User: The target is a DUF4242 domain-containing protein from Bdellovibrionales, and the binder is a nanobody. Where do they meet?

Target: MPKYVIERNIPGAGQMSETEWQQGSQKSCDVLREMGPAVQWVESYVTDDKVYCVYYAENEGLVSEHAQKAGFPADKISRVRRMIDPTTAEFNQPMGTKSQTTETQMRQ

Starting nanobody: QVQLVESGGGSVQPGESLRLSCQASGRISDLVSMAWYRQAPGKQRELVARIALDGYKVYGDSAWGRFTISRDNTRNTVYLQMTSLNVEDTAVYYCNGWQWLTAPGFEFVDYWGRGTQVTVSS

Computed backbone of the complex, before any changes:
């Protein structure tokens, strides 16, 4: 299932309380439960004035539909093409389960 | 829809106190968070104080120790008590309120008042 990153401008997001985020998270979970497995919230990162949400979704339309209905400024929606981390510097495949080939290679 | 109307602005001398009020049309308890912002001429709008529905408060650097935010859900009103005012507090003060939408991904709507002028002059 494709992964998406959504950038949303939320002025003062980094100064909002745990209770405010709990209420927002509850609304998100309730709606996603109604939408079913075609859209799955993974995690979100809150910065000073932005939230970066990570979703799995069958298509971009499922991710963008609510922003358009709510009349918000255009969100930036980016499809994830590749995940990289510090292990990428070692020329290993960083995504998914490590292969048996990788472990055999290290033993030699 | 929520409509926010500020009042209580005016001209005062340094060291004096002023209380701003923000009256909401509609239920203030539907708003997760309410805040006061201010904007002086030629400056960016800045947070003065924020209050969550549960009473959690955040103060901007310029307000800390001098200003107190409170909310009265019975009167649909948020207050900003300002003390020890100085000329740098001269600004238009704006009331702001937030509501999470019934949507995934932290969609929200916010509401802004028209502002009330506070002038501190010697």
């Amino acid at each position: 299932m494709p992964k998406y990153v959504i950038e949303r401008n939320i002025p003062g997001a980094g100064q909002m309380s745990e209770t405010e985020w709990q209420q927002g998270s509850q609304k998100s979970c309730d709606v996603l439960r109604e939408m079913g497995p075609a859209v799955q919230w993974v995690e979100s990162y809150v910065t000073d004035d932005k939230v970066y949400c990570v979703y799995y979704a069958e298509n971009e339309g499922l991710v963008s539909e609510h922003a358009q209905k709510a009349g918000f400024p255009a969100d930036k929606i980016s499809r994830v093409r590749r995940m990289i981390d510090p292990t990428t510097a070692e020329f290993n495949q960083p995504m998914g389960t490590k292969s048996q080939t990788t472990e055999t290679q290290m033993r030699q | 829809q929520v409509q926010l109307v500020e009042s209580g602005g005016g001209s005062v001398q340094p060291g004096e106190s002023l209380r701003l009020s923000c009256q909401a049309s509609g239920r203030i308890s539907d708003l997760v968070s309410m805040a006061w912002y201010r904007q002086a001429p030629g400056k960016q709008r800045e947070l003065v104080a924020r209050i969550a529905l549960d009473g959690y408060k955040v103060y901007g650097d310029s307000a800390w120790g001098r200003f107190t935010i409170s909310r009265d859900n019975t009167r649909n009103t948020v207050y900003l008590q300002m003390t020890s005012l100085n000329v740098e507090d001269t600004a238009v003060y704006y009331c702001n309120g937030w509501q999470w939408l019934t949507a995934p991904g932290f969609e929200f709507v916010d509401y802004w008042g028209r502002g009330t002028q506070v002038t501190v002059s010697s």

Reply: The nanobody's CDR3 loop lies against a largely hydrophobic target surface that includes Ile10, Trp21, Trp41 and Phe72, along with the charged Arg8. CDR1 and CDR2 meet the target's more polar stretch from Gln15 to Glu20. All structures and binding effects here are computed predictions, not laboratory measurements. Numbering runs sequentially along each chain, not by an antibody scheme.

User: The first step is Asp54→Glu + Phe106→Tyr. Asp54 in CDR2 hydrogen-bonds to target Thr19, and Phe106 in CDR3 nestles against target Trp21 and Trp41. What happens?

Reply: Predicted binding is much weaker, with no reliable placement of the nanobody. A hydroxyl may be costly to bury among tryptophans, or the longer acid may overshoot Thr19. The start remains the parent, the design we build on until another beats it.

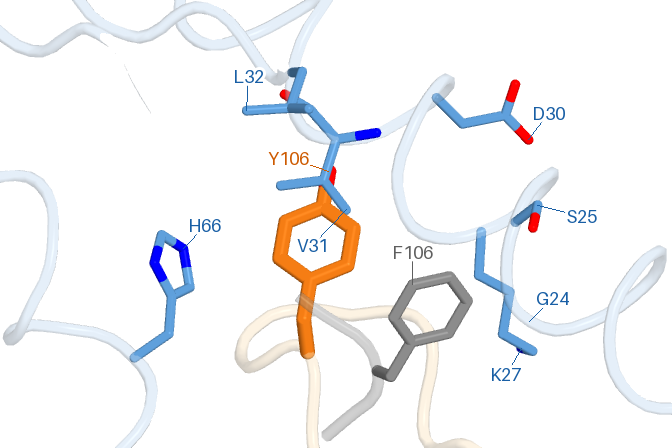
Phe106→Tyr overlaid on the parent's pose, with the old side chain gray, the new orange, and target residues including Gly24 and Ser25 blue. Each close-up shows one of several predicted models, with close polar atoms joined by dashes; the text counts only contacts that most of the models share.

User: And Val58→Thr + Leu101→Gly? Val58 in CDR2 touches target Gln15, and Leu101 in CDR3 rests on target Ala70 and Phe72.

Reply: Computed binding goes up, making this the parent. Thr58 keeps the Gln15 contact, while Gly101 only grazes target Lys27. Binder Thr102 gains a hydrogen bond to target His66, and binder Pro104's backbone gains one to target Arg8. Glycine may let the loop resettle, though neither edit is tested alone.

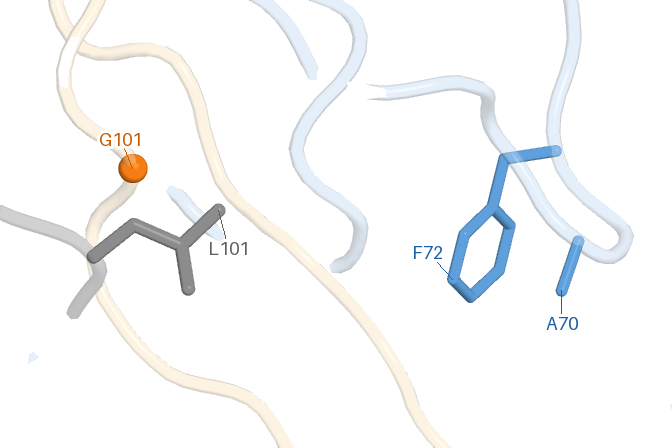
Leu101→Gly beside target Ala70 and Phe72.

User: What about Ala103→Tyr + Asp110→Asn in CDR3? Ala103 touches target Glu65 and His66, and Asp110 hydrogen-bonds to target Ala70's backbone.

Reply: Predicted affinity is far lower. Tyr103 retains only Glu65, Asn110 loses the hydrogen bond, and binder Glu107 sits near target Glu65. Lost bonds and repulsion between these acids probably contribute.

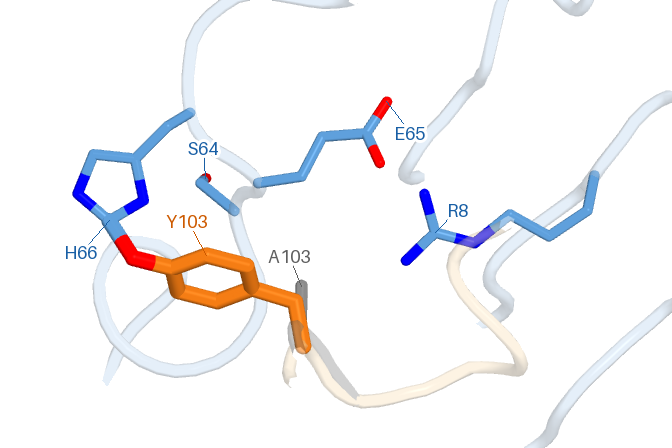
Ala103→Tyr near target Arg8, Glu65 and His66.

User: Next is Thr58→Val + Gly105→Pro. Thr58 touches target Gln15, and Gly105's backbone hydrogen-bonds to target Arg8 and Tyr55.

Reply: This is expected to be a stronger binder and becomes the parent. Val58 still meets Gln15. Pro105 keeps the Arg8 bond and adds packing against target Trp41 and Cys53, while binder Arg50 gains a hydrogen bond to Gln15's backbone. The proline ring plausibly fills hydrophobic space and stiffens the loop, but the edits share the credit.

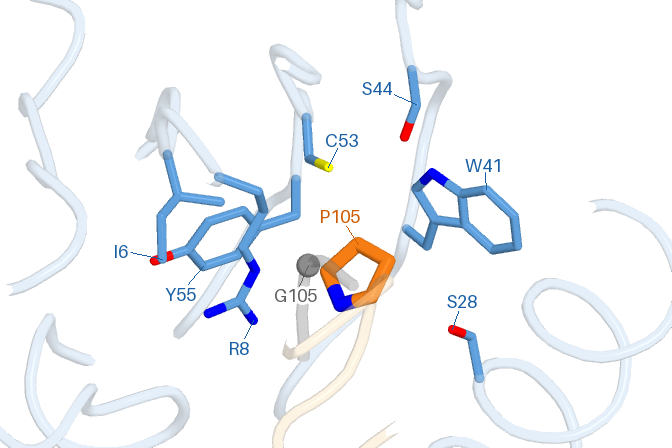
Gly105→Pro among target Arg8, Trp41 and Cys53.

User: How about Tyr56→His + Asp110→Glu? Tyr56 in CDR2 bonds to target Gln15's backbone and touches Ser17, while Asp110 now just brushes target Phe72.

Reply: Computed binding is about the same, so the parent stays. His56, another polar ring, preserves both contacts. Glu110 has no steady partner, but there was apparently little to lose.

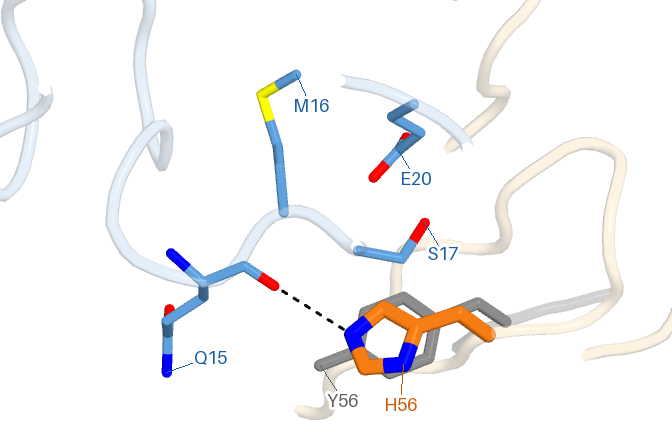
Tyr56→His beside target Gln15 and Ser17.

User: And Phe106→Ile + Phe108→Leu? Phe106 lies against target Trp21, Gly24, Ser25, Trp41 and Ser44, and Phe108 against target Ile10 and Pro11.

Reply: The pair is predicted to diminish binding. Ile106 keeps the tryptophans but trades the small residues for target Val51 and Cys53, and Leu108 loses Pro11. Flat rings may cover these surfaces better than branched chains.

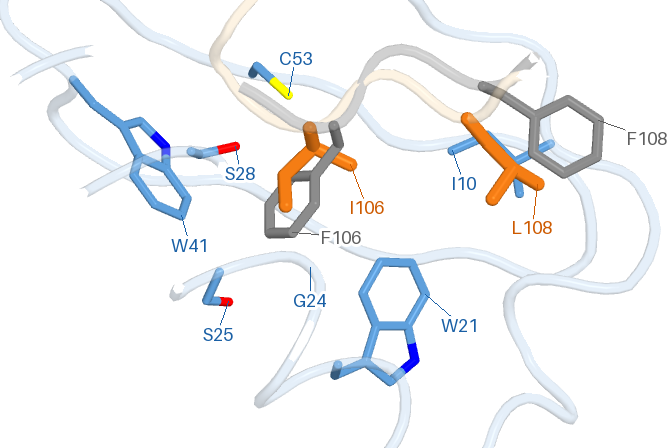
Phe106→Ile + Phe108→Leu with target Ile10, Trp21 and Trp41.

User: What of Gly101→Leu + Pro104→Ala? Gly101 grazes target Lys27, and Pro104 sits against target Ser28, Val31, Leu32 and Met35.

Reply: Computed binding goes down sharply, and no dependable pose emerges. The start accommodates Leu101, so losing proline's rigidity and helix packing is a plausible cause, although leucine may no longer suit this loop.

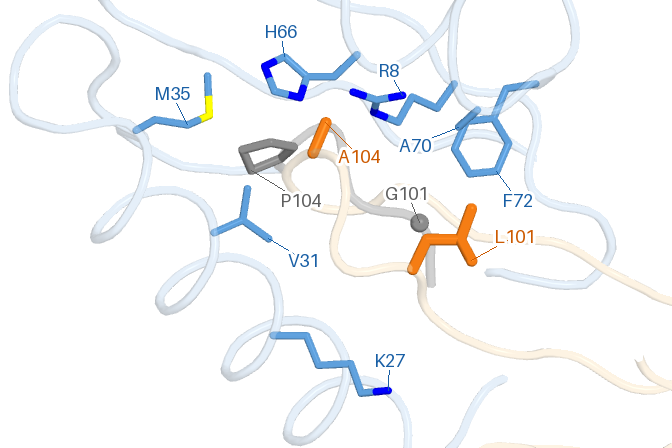
Gly101→Leu + Pro104→Ala near target Lys27, Val31 and Met35.

User: Then Val32→Asn + Pro105→Gln? Val32 in CDR1 touches target Glu20, and Pro105 meets target Arg8, Trp41 and Cys53.

Reply: This is expected to be a much weaker binder, with its contacts uncertain. Both edits put polar amides where nonpolar side chains pack, which may be the cost.

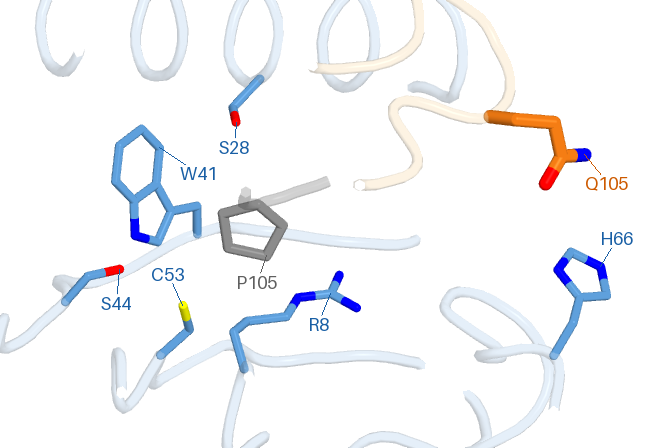
Pro105→Gln overlaid on the parent's pose, by target Trp41 and Cys53.

User: Consider Arg50→Leu + Val109→Thr. Arg50 in CDR2 bonds to target Gln15's backbone and forms a salt bridge with target Glu20. Val109 has no steady target contact.

Reply: Predicted affinity is much lower, and the placement is unresolved. Leucine can make neither of arginine's polar interactions, a likely explanation, though Thr109 could also disturb CDR3.

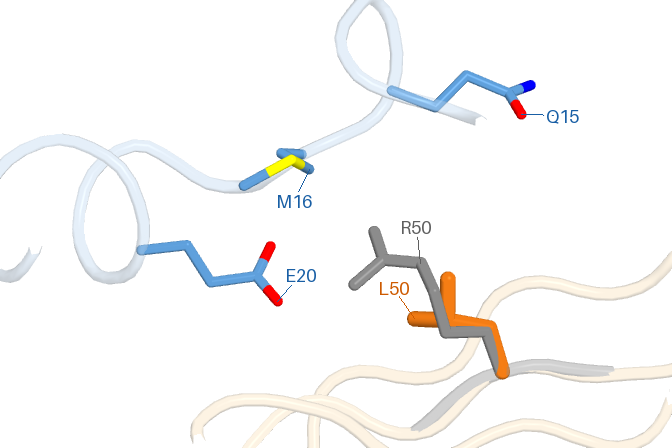
Arg50→Leu superimposed on the parent's pose, near target Gln15 and Glu20.

User: And Tyr56→Ser + Pro104→Tyr? Tyr56 meets target Gln15 and Ser17, and Pro104 the target helix around Val31.

Reply: Predicted binding is far weaker. The pose shifts, with Tyr104 lying against target Arg8, His66, Ala67 and Ala70, Ser56 scarcely reaching Ser17, and binder Arg50 losing its bonds. Tyrosine may be too bulky for proline's place.

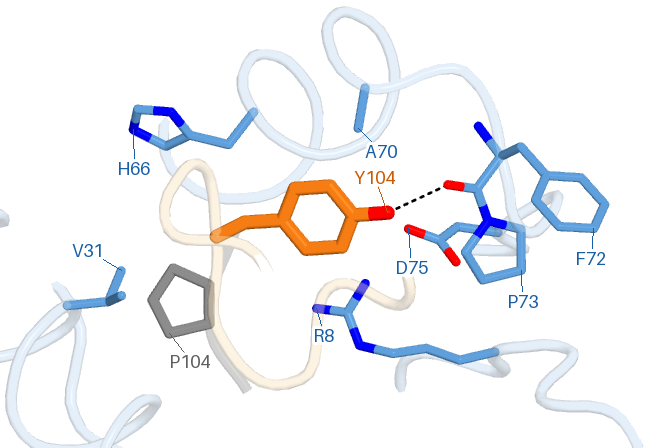
Pro104→Tyr with target Arg8, His66 and Ala70.

User: What does Arg50→Pro + Phe106→Met do? Arg50 pairs with target Glu20, and Phe106 contacts target Trp21 and Trp41.

Reply: It is predicted to diminish binding greatly, leaving no trustworthy pose. Losing the charge or the aromatic ring could be responsible, as could proline distorting the backbone.

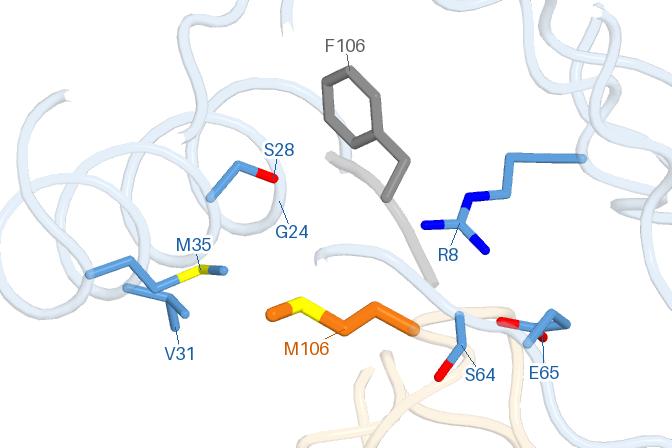
Phe106→Met overlaid on the parent's pose, near target Gly24 and Ser28.

User: And Ser33→Tyr + Phe106→Asn? Ser33 in CDR1 lightly touches target Glu20, and Phe106 lies against those same tryptophans.

Reply: Computed binding goes down steeply, without a settled interface. Asparagine probably suits the hydrophobic pocket poorly, and tyrosine may crowd Glu20.

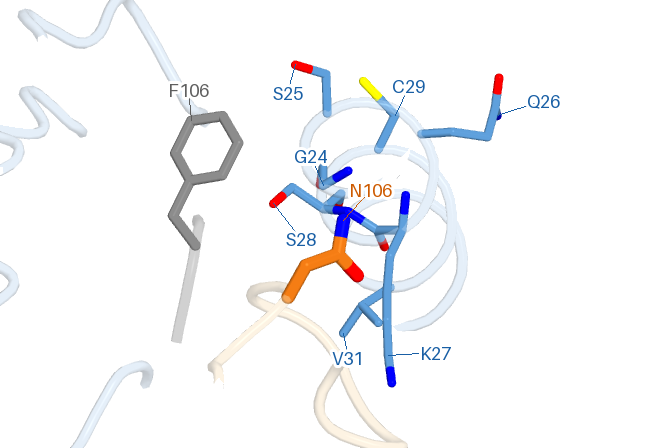
Phe106→Asn laid onto the parent's pose, by target Gly24, Ser25 and Ser28.

User: Next comes Val58→Leu + Pro105→Glu. Val58 touches target Gln15, and Pro105 rests on target Trp41 and Cys53 beside Arg8.

Reply: Predicted affinity is far lower. Leu58 keeps its contact, and Glu105 even forms a salt bridge with Arg8. However, it leaves Trp41, and backbone bonds from binder Ala103 to target Arg8 and binder Phe106 to target Ser28 disappear. The charge pair seemingly cannot repay a poorer loop fit.

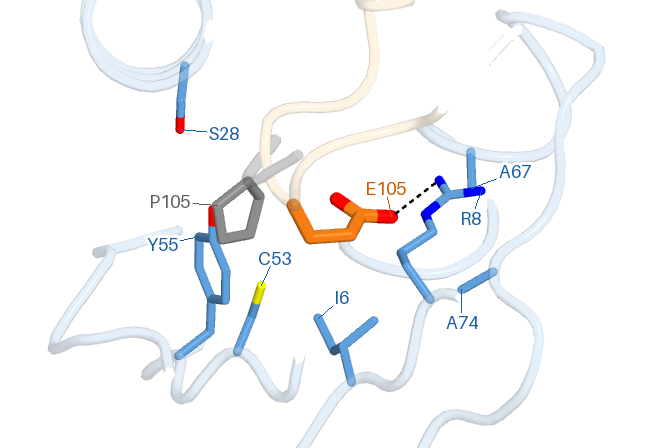
Pro105→Glu among target Arg8, Cys53 and Tyr55.

User: What about Pro105→Asn + Phe106→Tyr? Both old residues contact target Trp41.

Reply: The variant is expected to be a far weaker binder and cannot be placed reliably. Added polarity at this hydrophobic spot may be the problem, in line with earlier edits here.

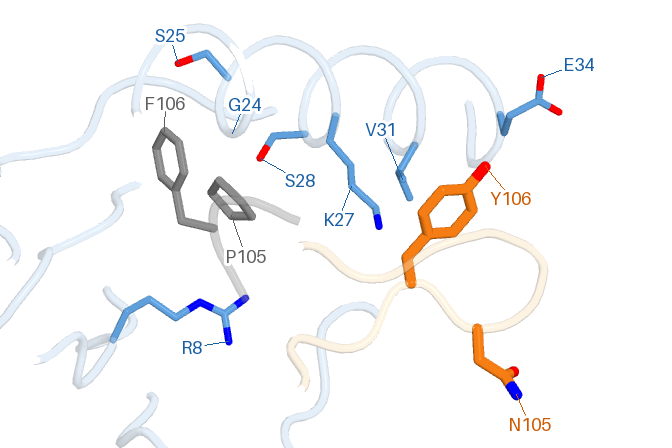
Pro105→Asn + Phe106→Tyr overlaid on the parent's pose, near target Arg8, Gly24 and Ser28.

User: And Ser33→Lys + Asp54→Ser? Ser33 grazes target Glu20, and Asp54 hydrogen-bonds to target Thr19.

Reply: Predicted binding is much weaker, and the new contacts are unclear. Lysine could in principle pair with Glu20 but may lack room, while serine may fall short of Thr19.

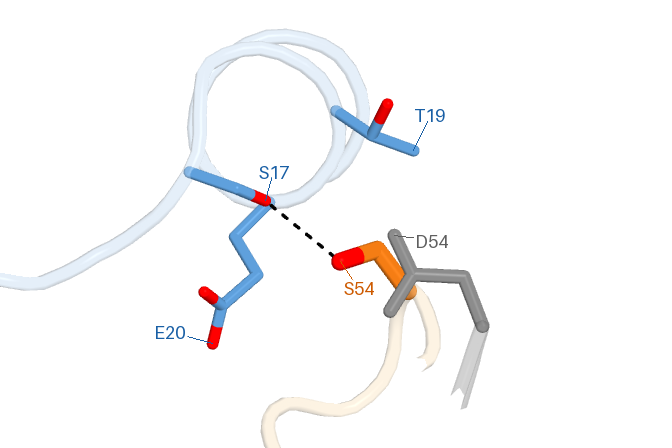
Asp54→Ser beside target Ser17, Thr19 and Glu20.

User: How does Ser33→Pro + Arg50→Gly fare? Ser33 brushes target Glu20, Arg50's salt-bridge partner.

Reply: Computed binding goes down a long way, with no credible pose. Glycine cannot supply the salt bridge, and either edit might unsettle the nanobody's fold.

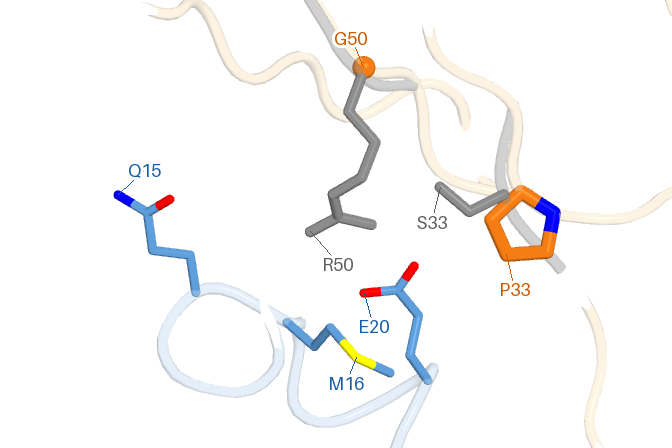
Ser33→Pro + Arg50→Gly superimposed on the parent's pose, by target Gln15 and Glu20.

User: And Leu53→Asn + Thr102→Pro? Leu53 in CDR2 has no steady target contact, and Thr102 skims target Lys27 and Val31.

Reply: These edits are predicted to boost binding, and both pass into the new parent. Pro102 rests against target His66, while Asn53 still lacks a steady partner. Proline may hold CDR3 in a useful shape, and the contacts do not explain any contribution from Asn53.

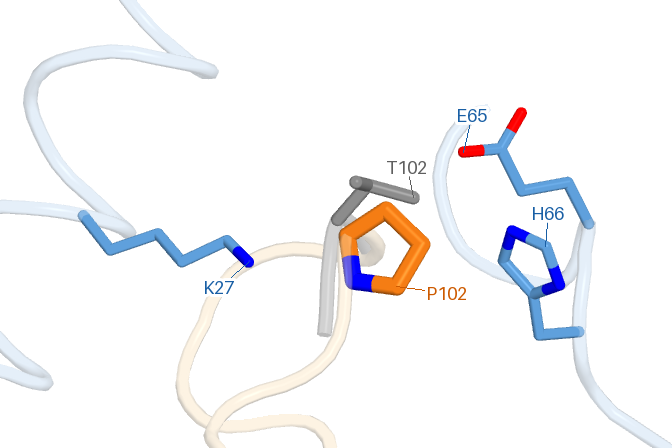
Thr102→Pro near target Lys27, Glu65 and His66.

User: What of Val32→Ile + Pro102→Asp? Val32 touches target Glu20, and Pro102 target His66.

Reply: Predicted affinity is essentially unchanged, so the parent stays. Ile32 also reaches target Gln23, and Asp102 exchanges His66 for a salt bridge with target Lys27. Binder Glu107 loses His66 too, so gains and losses may cancel.

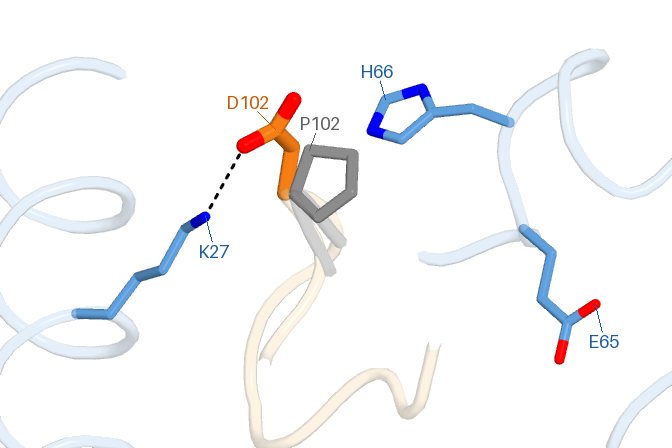
Pro102→Asp with target Lys27, Glu65 and His66.

User: And Gly101→Ser + Pro102→Arg? Gly101 grazes target Lys27, and Pro102 leans on target His66.

Reply: Predicted binding is far weaker, with no reliable placement. Arginine may be repelled by Lys27, or serine may resist a turn that glycine allows.

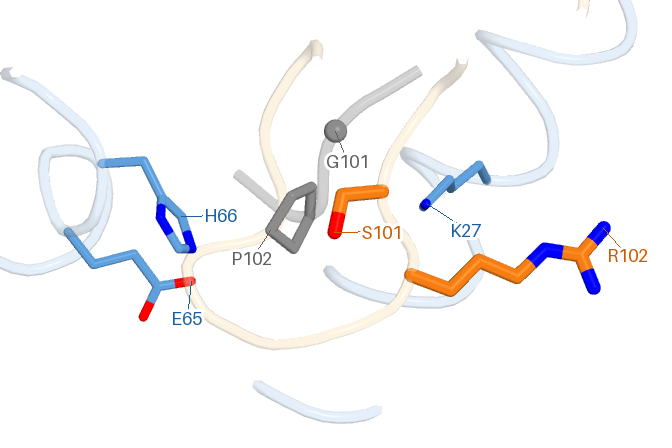
Gly101→Ser + Pro102→Arg overlaid on the parent's pose, near target Lys27 and His66.

User: Which design comes out best?

Reply: The one carrying Leu53→Asn + Leu101→Gly + Thr102→Pro + Gly105→Pro. Its predicted binding is much stronger than the start's, and its interface is modelled with confidence.

Final nanobody: QVQLVESGGGSVQPGESLRLSCQASGRISDLVSMAWYRQAPGKQRELVARIANDGYKVYGDSAWGRFTISRDNTRNTVYLQMTSLNVEDTAVYYCNGWQWGPAPPFEFVDYWGRGTQVTVSS

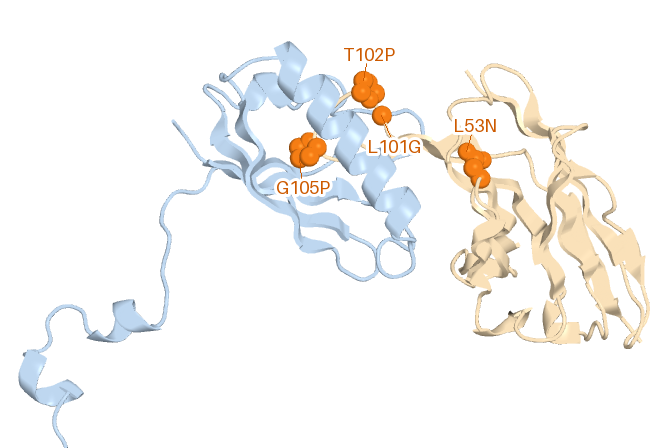
The final complex, with the target pale blue, the binder pale orange and side chains that differ from the start as orange spheres.

User: What does this target want from a binder?

Reply: The predictions favor a CDR3 with aromatic anchors and a proline-rich turn, though paired edits leave individual contributions uncertain. Binder Phe106 fits against target Trp21 and Trp41, Phe108 covers target Ile10 and Pro11, and the unedited Trp100 lies along target Met16 and Trp21. Binder Pro104 and Pro105 combine nonpolar packing with backbone bonds to target Arg8. Glycine is favored at binder position 101, while 102 appears to accept proline or aspartate.

At the polar edge, the predictions favor binder Arg50 for target Glu20, Asp54 for target Thr19, and a hydrogen-bonding ring at 56 for target Gln15. They disfavor variants that replace binder Arg50, Pro104 or Phe106, put polar side chains at 105, enlarge Ser33 or Ala103, or bring like charges near target Lys27 or Glu65.